Minibinder variants against an Actinoallomurus UTRA domain-containing protein

The target, possibly a single domain of this protein, had the sequence: MPDAPAGRPRPIRLLLNRAETEDPGEVTVVEQRPARAVVAGLLSVSEGAALVLRQRVVVEDGAPAAFLSMWLDPQLAMATGIDHVEPLTSSVRRLIESATGRHLGSVTEHLTSRRPTSAEYKALGLGRNTPVLGLLAAVTDTEGIPVLVVDVALPGDLHEVIDTYAL

The starting design, a 74-residue minibinder, was: MSEVTYRIVLESKEEMELVARDARGWARQLLKMATGVPSSFIRVRKYRRGDKIIVEARSLIDGSKVILEISYES

In silico complex, binder last:
């Protein structure tokens, strides 16, 4: 195992430093798609610019645990192989460094409670109105230039309460 | 041992209560993503502190914590 610094536990830091083959799951979408407004803003590109979207469901104990959406420039996706459907066998950080020489510098995380998108609730097995915790992360290199955006949807408590009562 | 606190401020007490209903699962998944620790080694508790709801996920492996502080503006 990897060098586990004594720093604060940050989901996006670990995500960027692990290969997809280290987590059970499935890549569900890899395609070019127009950038959503918030993603375009975070990447400093025009709204509607064509970006590669890579979506993946993470599974734990046979159940969906997280839904990940990664947005990045098509040239960067091609150079790194992130635009391929196969699970990545190297971490995103390593792939970007190897392909471009750029080093990841910082992550800014935004957490919101929100309704899931159609893709999210289907992948997570949730009702359309069951809230998810959205973790939207903007990643920049050491020169402060945007590299990618990750949008993570996390399901909440999934439990059933059954009760029977007398009239 | 390390810890991260995420603060979630909602517009009303009702929204806070709704968000808090799912927050144990969110805290668990955040810690799992941050550390790689399996769910069987994660303990979660939820409690109130003043006007806030606190949800803490803690790793039994190394003591790392993710804390969700959920509150509202009245």

The site on the target included a loop and helix running from Gly7 to Arg18, strands bearing Glu60, Glu109, Leu111, Ser113, Leu133 and Leu154, and loops around Pro131 and Gly156. All structures here were modelled, so every effect on binding is a prediction, not a measurement. Each variant was made from the best design so far, called the working design, and compared with it. At first this was the starting design, which could not be placed on the target with confidence.

Changing the binder's Lys52 to Val was predicted to make binding no different. This third-strand replacement left the binding mode as uncertain as before and was not kept.

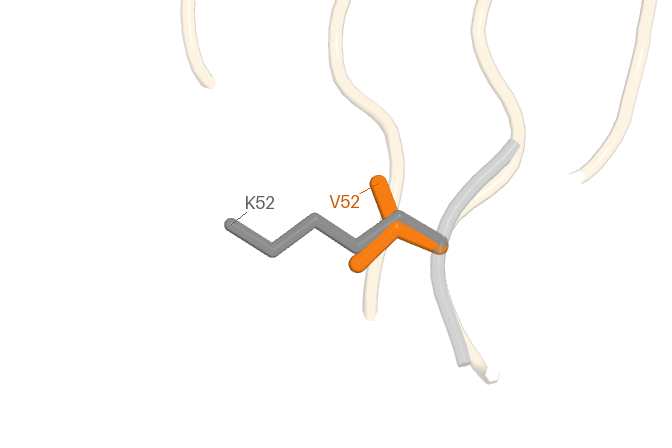
Lys52 to Val, with no target residue near enough to draw; close-ups show the old side chain in gray, the new one in orange and target residues in blue. Throughout, dashed lines are the polar contacts of just the one model drawn; only those that persist from model to model count as bonds in the text.

Given Val4 to Thr and Asp22 to Val, the model expected greatly improved binding, and a defined pose emerged. Thr4, on the binder's first strand, hydrogen-bonded to the backbone of target Pro9 and packed against Pro9 and Arg10. Val22, on the binder's helix, rested against target Gly156. A new hydroxyl and the removal of a buried charge were both plausible causes, which this variant could not separate. It became the working design.

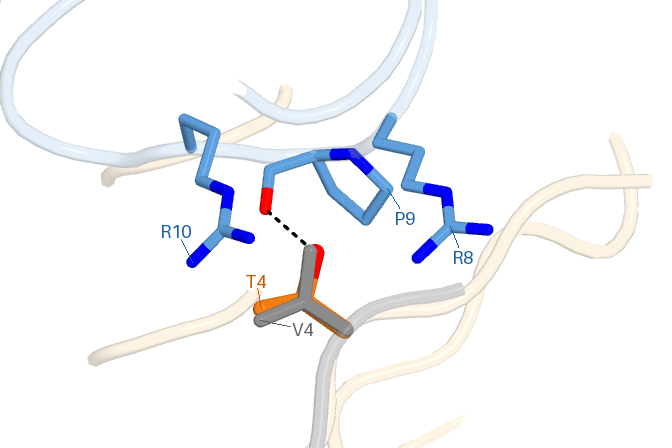
Val4 to Thr, with target Arg8, Pro9 and Arg10.

Against the working design, Gln29 to Arg was predicted to be equivalent. The glutamine, on the binder's helix, had packed against target Ala65 and Leu154. Arginine kept these contacts, formed a salt bridge with target Glu60, and packed on Pro155 while hydrogen-bonding to its backbone. Such polar bonds may barely repay the cost of shedding water and fixing a flexible side chain. Gln29 stayed.

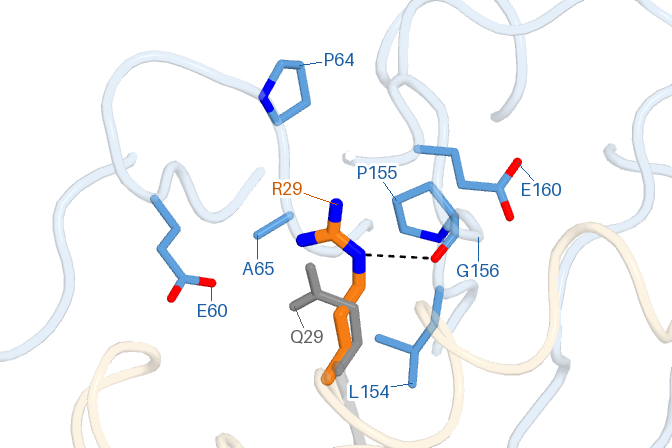
Gln29 to Arg, with target Glu60, Ala65, Leu154 and Pro155.

For the variant with Gln29 to Tyr and Lys65 to Leu, the computed result was a large loss in binding. Gln29 had lain against target Ala65 and Leu154, while Lys65, on the binder's fourth strand, had only grazed target Pro9. Afterwards no reliable pose remained. A rigid ring might not fit where flexible arginine had, though either replacement could have been responsible. Neither was kept.

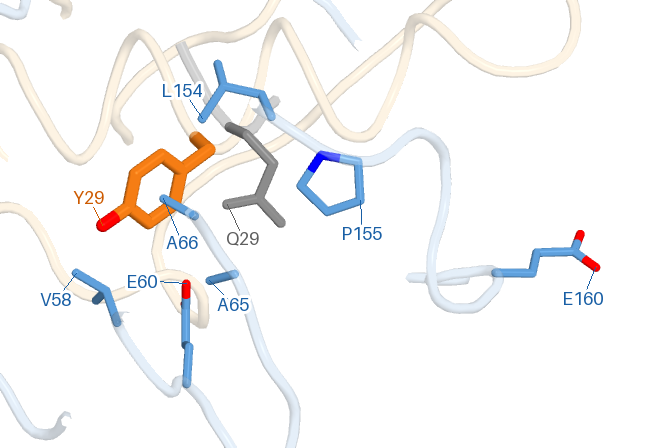
Gln29 to Tyr, with target Glu60, Ala65, Leu154 and Pro155.

When Gln29 to Ala was made together with Lys65 to Leu, predicted binding went up. Ala29 still packed on target Leu154 but no longer on Ala65, and Leu65 brushed target Pro9 as the lysine had. This variant differed from the previous one only at position 29, which implicated the tyrosine in that loss. Alanine is compact and favors helices, but the gain could not be assigned to it alone. Both replacements entered the working design.

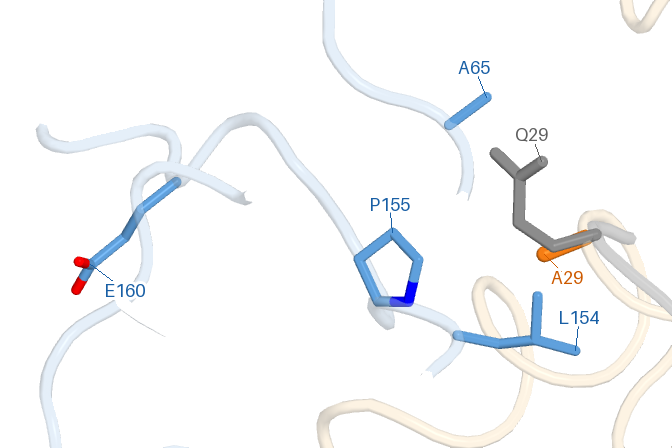
Gln29 to Ala, with target Ala65, Leu154 and Pro155.

Modelled binding with Leu30 to Val and Val66 to Phe worsened. Val30, in the binder's helix, met target Pro11 and Leu154 just as leucine had, while Phe66 lost the valine's faint contact with target Pro9. New packing appeared elsewhere, including binder Tyr6 on target Leu135. The contacts did not explain the loss, although valine is less suited to a helix than leucine. The pair was dropped.

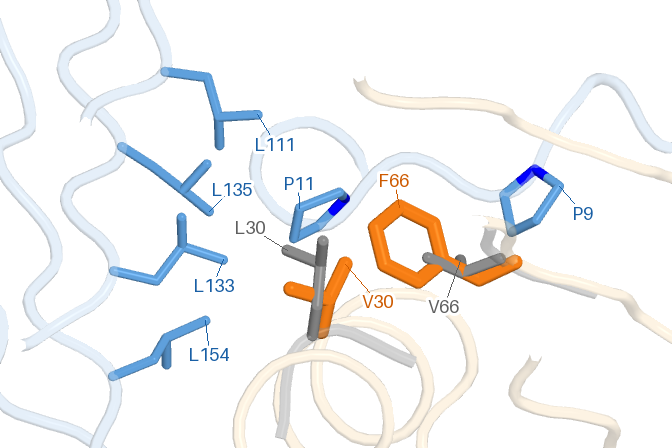
Leu30 to Val and Val66 to Phe, with target Pro9, Pro11, Leu133 and Leu154.

Changing Leu65 to Phe was expected to make no difference to binding. The leucine's marginal contact with target Pro9 disappeared, as did the packing of binder Thr4 on target Pro9 and Arg10. The ring found no steady partner on the target, and Leu65 stayed.

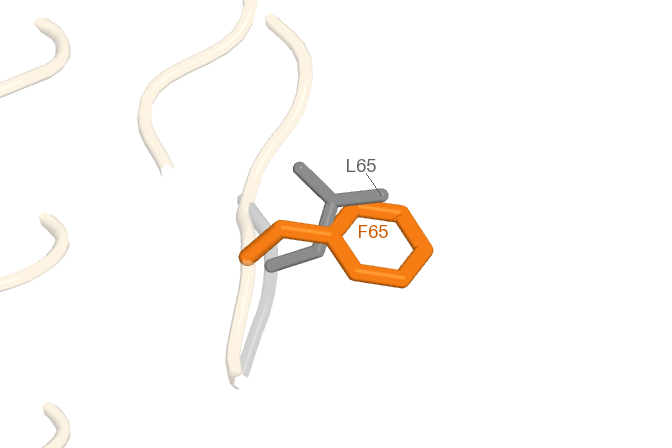
Leu65 to Phe, with no target residue near enough to draw.

Given Ile8 to Leu, the model expected improved binding. Isoleucine, on the binder's first strand, had only skimmed target Leu133, whereas leucine packed along target Leu111, Thr112 and Ser113. The two are the same size and both nonpolar, so shape was the likely reason: leucine branches farther from the backbone, which may have let it reach that strand. Leu8 joined the working design.

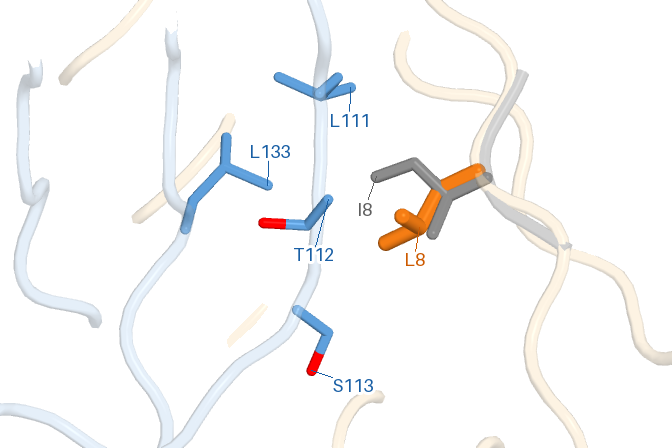
Ile8 to Leu, with target Leu111, Thr112, Ser113 and Leu133.

Compared with the working design, Glu3 to Phe with Leu18 to Tyr gave equivalent predicted binding. Glu3 had made a backbone hydrogen bond to target Arg8, while Phe3 only brushed Arg8 and Pro9. Leu18, in the binder's helix, had no lasting target contact, but Tyr18 packed on target Pro131 and hydrogen-bonded to the backbone of Asn129. A loss and a gain may have cancelled. Neither was kept.

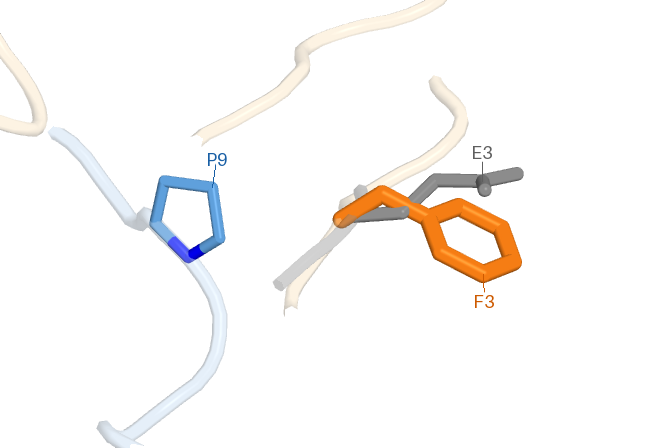
Glu3 to Phe, with target Pro9.

The variant with Ala34 to Val and Leu68 to Met showed a large loss in predicted binding. Ala34, late in the binder's helix, had nestled against target Pro9, Arg10 and Pro11, and valine gave up Arg10. Position 68, on the fourth strand, went from grazing target Leu111 to packing on Leu133. The binder's first strand also loosened, with Tyr6 losing its hydrogen bond to target Glu109, Thr4 its packing on Pro9 and Leu8 its packing on Ser113. Both replacements were dropped.

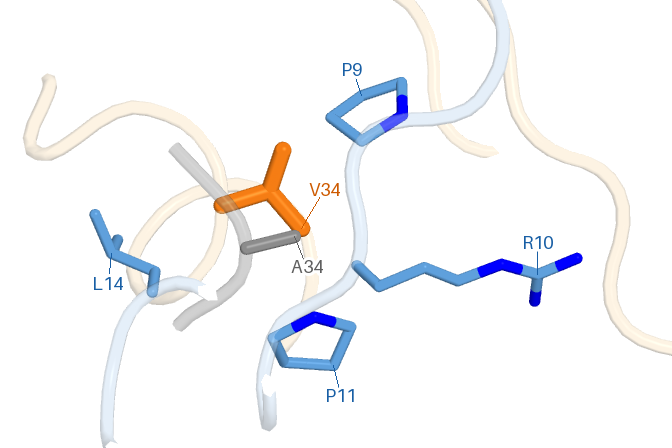
Ala34 to Val, with target Pro9, Arg10, Pro11 and Leu14.

When Thr4 to Val and Val22 to Asp restored the starting residues, computed binding went down sharply. Val4 packed on target Arg8, Pro9 and Arg10 but lacked threonine's hydrogen bond to Pro9. Val22 had packed on target Gly156 and Leu158, whereas Asp22 made only glancing contact with Pro131, Gly156 and Asp157. Either loss could have mattered, and the working design stood.

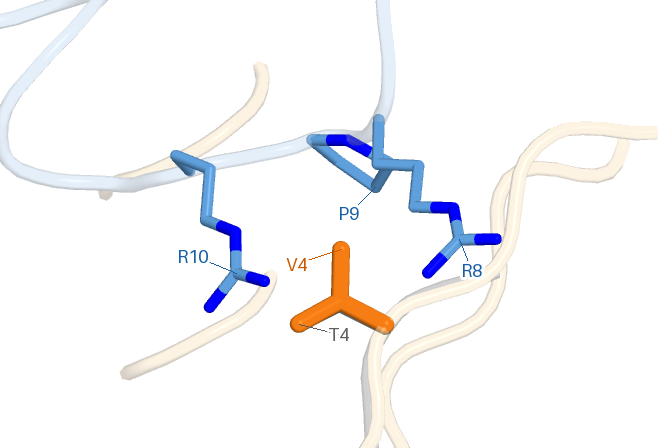
Thr4 to Val, with target Arg8, Pro9 and Arg10.

Predicted binding with Ala34 to Val alone worsened greatly. Valine again lost target Arg10, and binder Thr4 lost both its hydrogen bond to target Pro9 and its packing on that loop. New packing of binder Met33 on target Leu154 did not compensate. The larger side chain probably wedged the target's loop away from the binder's first strand, and was enough to account for the earlier loss with Met68. Ala34 stayed.

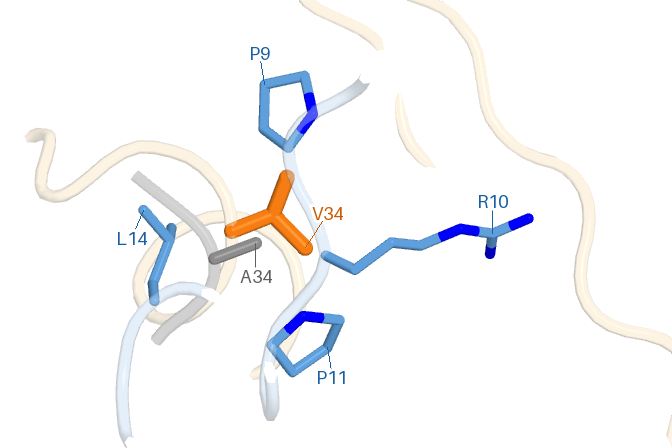
Ala34 to Val, with target Pro9, Arg10, Pro11 and Leu14.

Changing Arg43 to His was predicted to leave binding no different. Neither side chain, on the binder's second strand, touched the target consistently, which probably explained the indifference. Arg43 was retained.

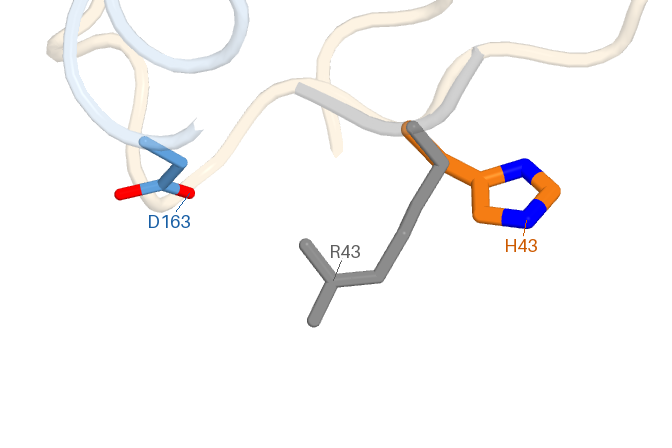
Arg43 to His, with target Asp163.

Given Arg24 to Phe and Thr35 to Asp, both in the binder's helix, the model expected diminished binding. Phe24 packed on target Val161, where arginine had made no stable contact. Thr35 had lightly touched target Pro9 and Leu14, and Asp35 kept only the touch on Leu14. A charge beside that nonpolar surface may have been costly, but it was not tested alone. The pair was dropped.

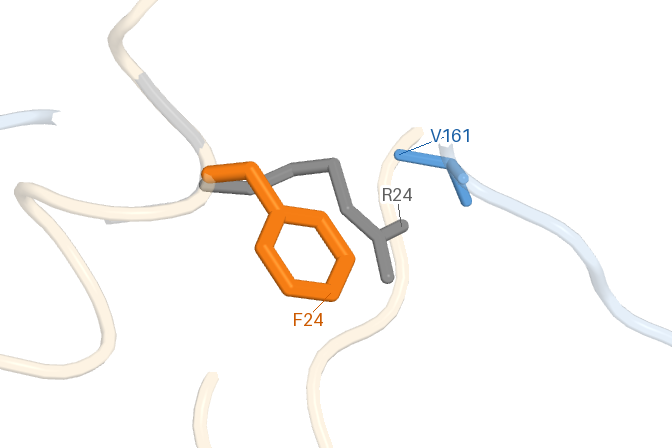
Arg24 to Phe, with target Val161.

Against the working design, Leu30 to Asp was predicted to be far weaker. The leucine had packed on target Leu133 and Leu154, and with aspartate the binder could no longer be placed reliably. Burying a carboxylate among leucines, with no partner for its charge, was the likely penalty. Leu30 stayed.

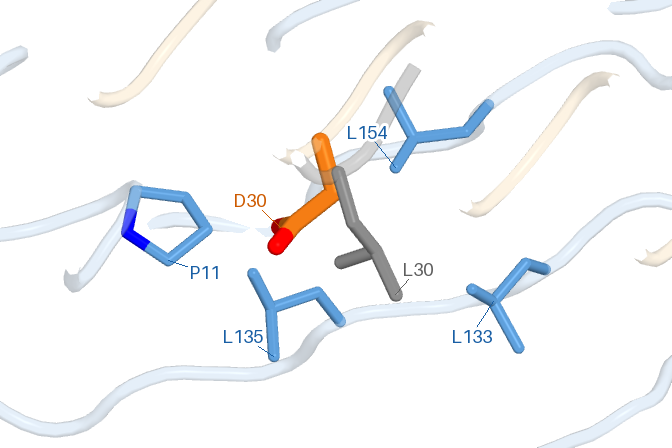
Leu30 to Asp, laid onto the earlier design's pose, with target Pro11, Leu133, Leu135 and Leu154.

For Leu10 to Ala with Leu65 to Thr, the modelled result was a large loss in binding. Leu10, on the binder's first strand, had grazed target Ser113 and alanine did not, while position 65 still brushed target Pro9. Binder Leu8 shifted from target Ser113 toward Leu133, and binder Val22 came off target Gly156. The replaced residues' own contacts were too slight to explain this, so they may have been supporting the binder's fold. Neither replacement was kept.

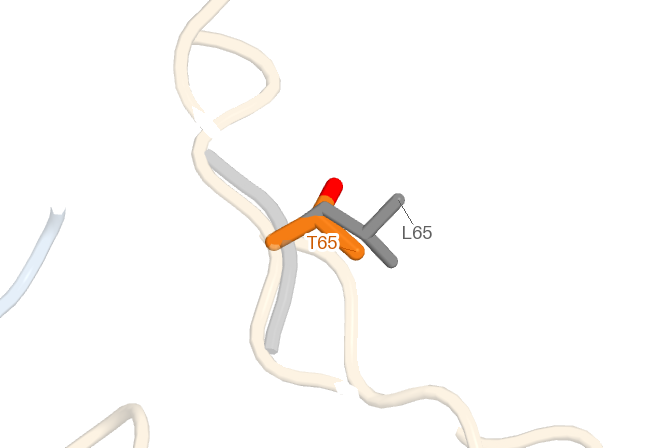
Leu65 to Thr, with no target residue near enough to draw.

When Gly36 to Leu was made, expected binding fell steeply. Glycine, in the loop after the binder's helix, had just reached target Leu14 and Arg18, and leucine packed on both. Binder Lys32 gained a salt bridge with target Glu60, but binder Ser39 lost a hydrogen bond to it. The turn may have needed a backbone shape that glycine adopts easily, or lacked room for a side chain. Gly36 stayed.

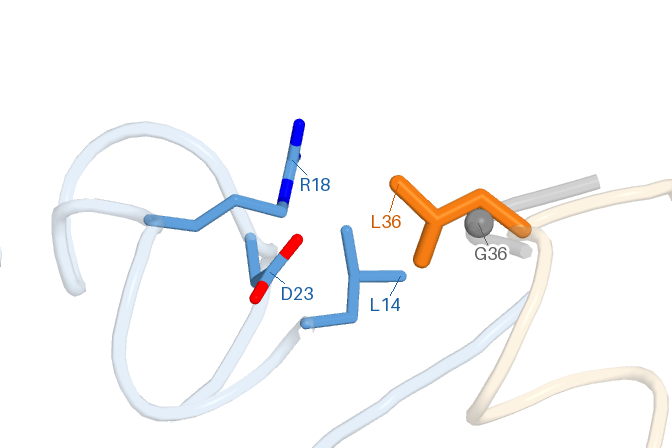
Gly36 to Leu, with target Leu14, Arg18 and Asp23.

Computed binding with Val22 to Asp alone worsened greatly. Packing on target Gly156 and Leu158 gave way to faint contact with Pro131, Gly156 and Asp157, and a new backbone hydrogen bond from binder Gly25 to target Asp157 did not make up for it. Aspartate probably suffered from partial burial and from the like charge of Asp157. This established the importance of Val22 in the predictions, while the separate value of Thr4 remained unknown. The working design stood.

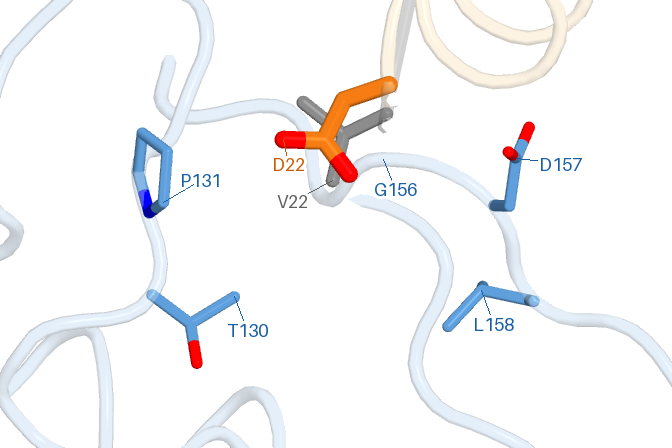
Val22 to Asp, with target Pro131, Gly156, Asp157 and Leu158.

The best design overall carried Val4 to Thr, Ile8 to Leu, Asp22 to Val, Gln29 to Ala and Lys65 to Leu. It had a confidently modelled interface and was predicted to bind far better than the starting design. Its sequence was: MSETTYRLVLESKEEMELVARVARGWARALLKMATGVPSSFIRVRKYRRGDKIIVEARSLIDGSLVILEISYES

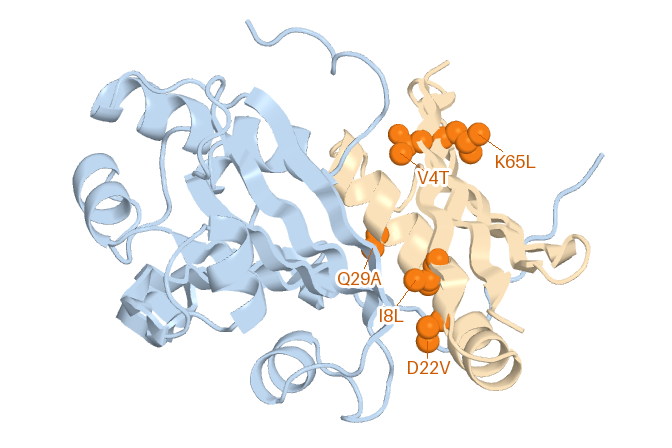
The final complex, with the target in pale blue, the binder in pale orange and the side chains that differ from the start as orange spheres.

The predictions favored a binder that met this target with its first strand and its helix. On the strand, Ser2, Glu3 and Thr4 hydrogen-bonded to the target's Gly7 to Pro9 loop, Tyr6 hydrogen-bonded to target Glu109 and packed on Leu111, and position 8 did better with leucine than isoleucine against target Leu111 to Ser113. The helix offered a largely nonpolar face: Val22 on target Gly156 and Leu158, Trp26 on Ser113 and Pro131 to Leu133, Ala29 on Leu154, Leu30 on Leu133 and Leu154, and Met33 on Pro11, Leu15 and Val152. Binder Lys32 and Ser39 met target Glu60. Of these, positions 2, 6, 26, 32, 33 and 39 were never varied, so their roles rested on contacts alone.

The predictions also favored keeping the binder small at Ala34, against target Pro9 to Pro11, and at Gly36. They argued against aspartate at 22 or 30, tyrosine at 29, and trimming Leu10 and Leu65 together. Added contacts, such as the salt bridge from Arg29 or the packing of Leu36, did not by themselves improve predicted binding.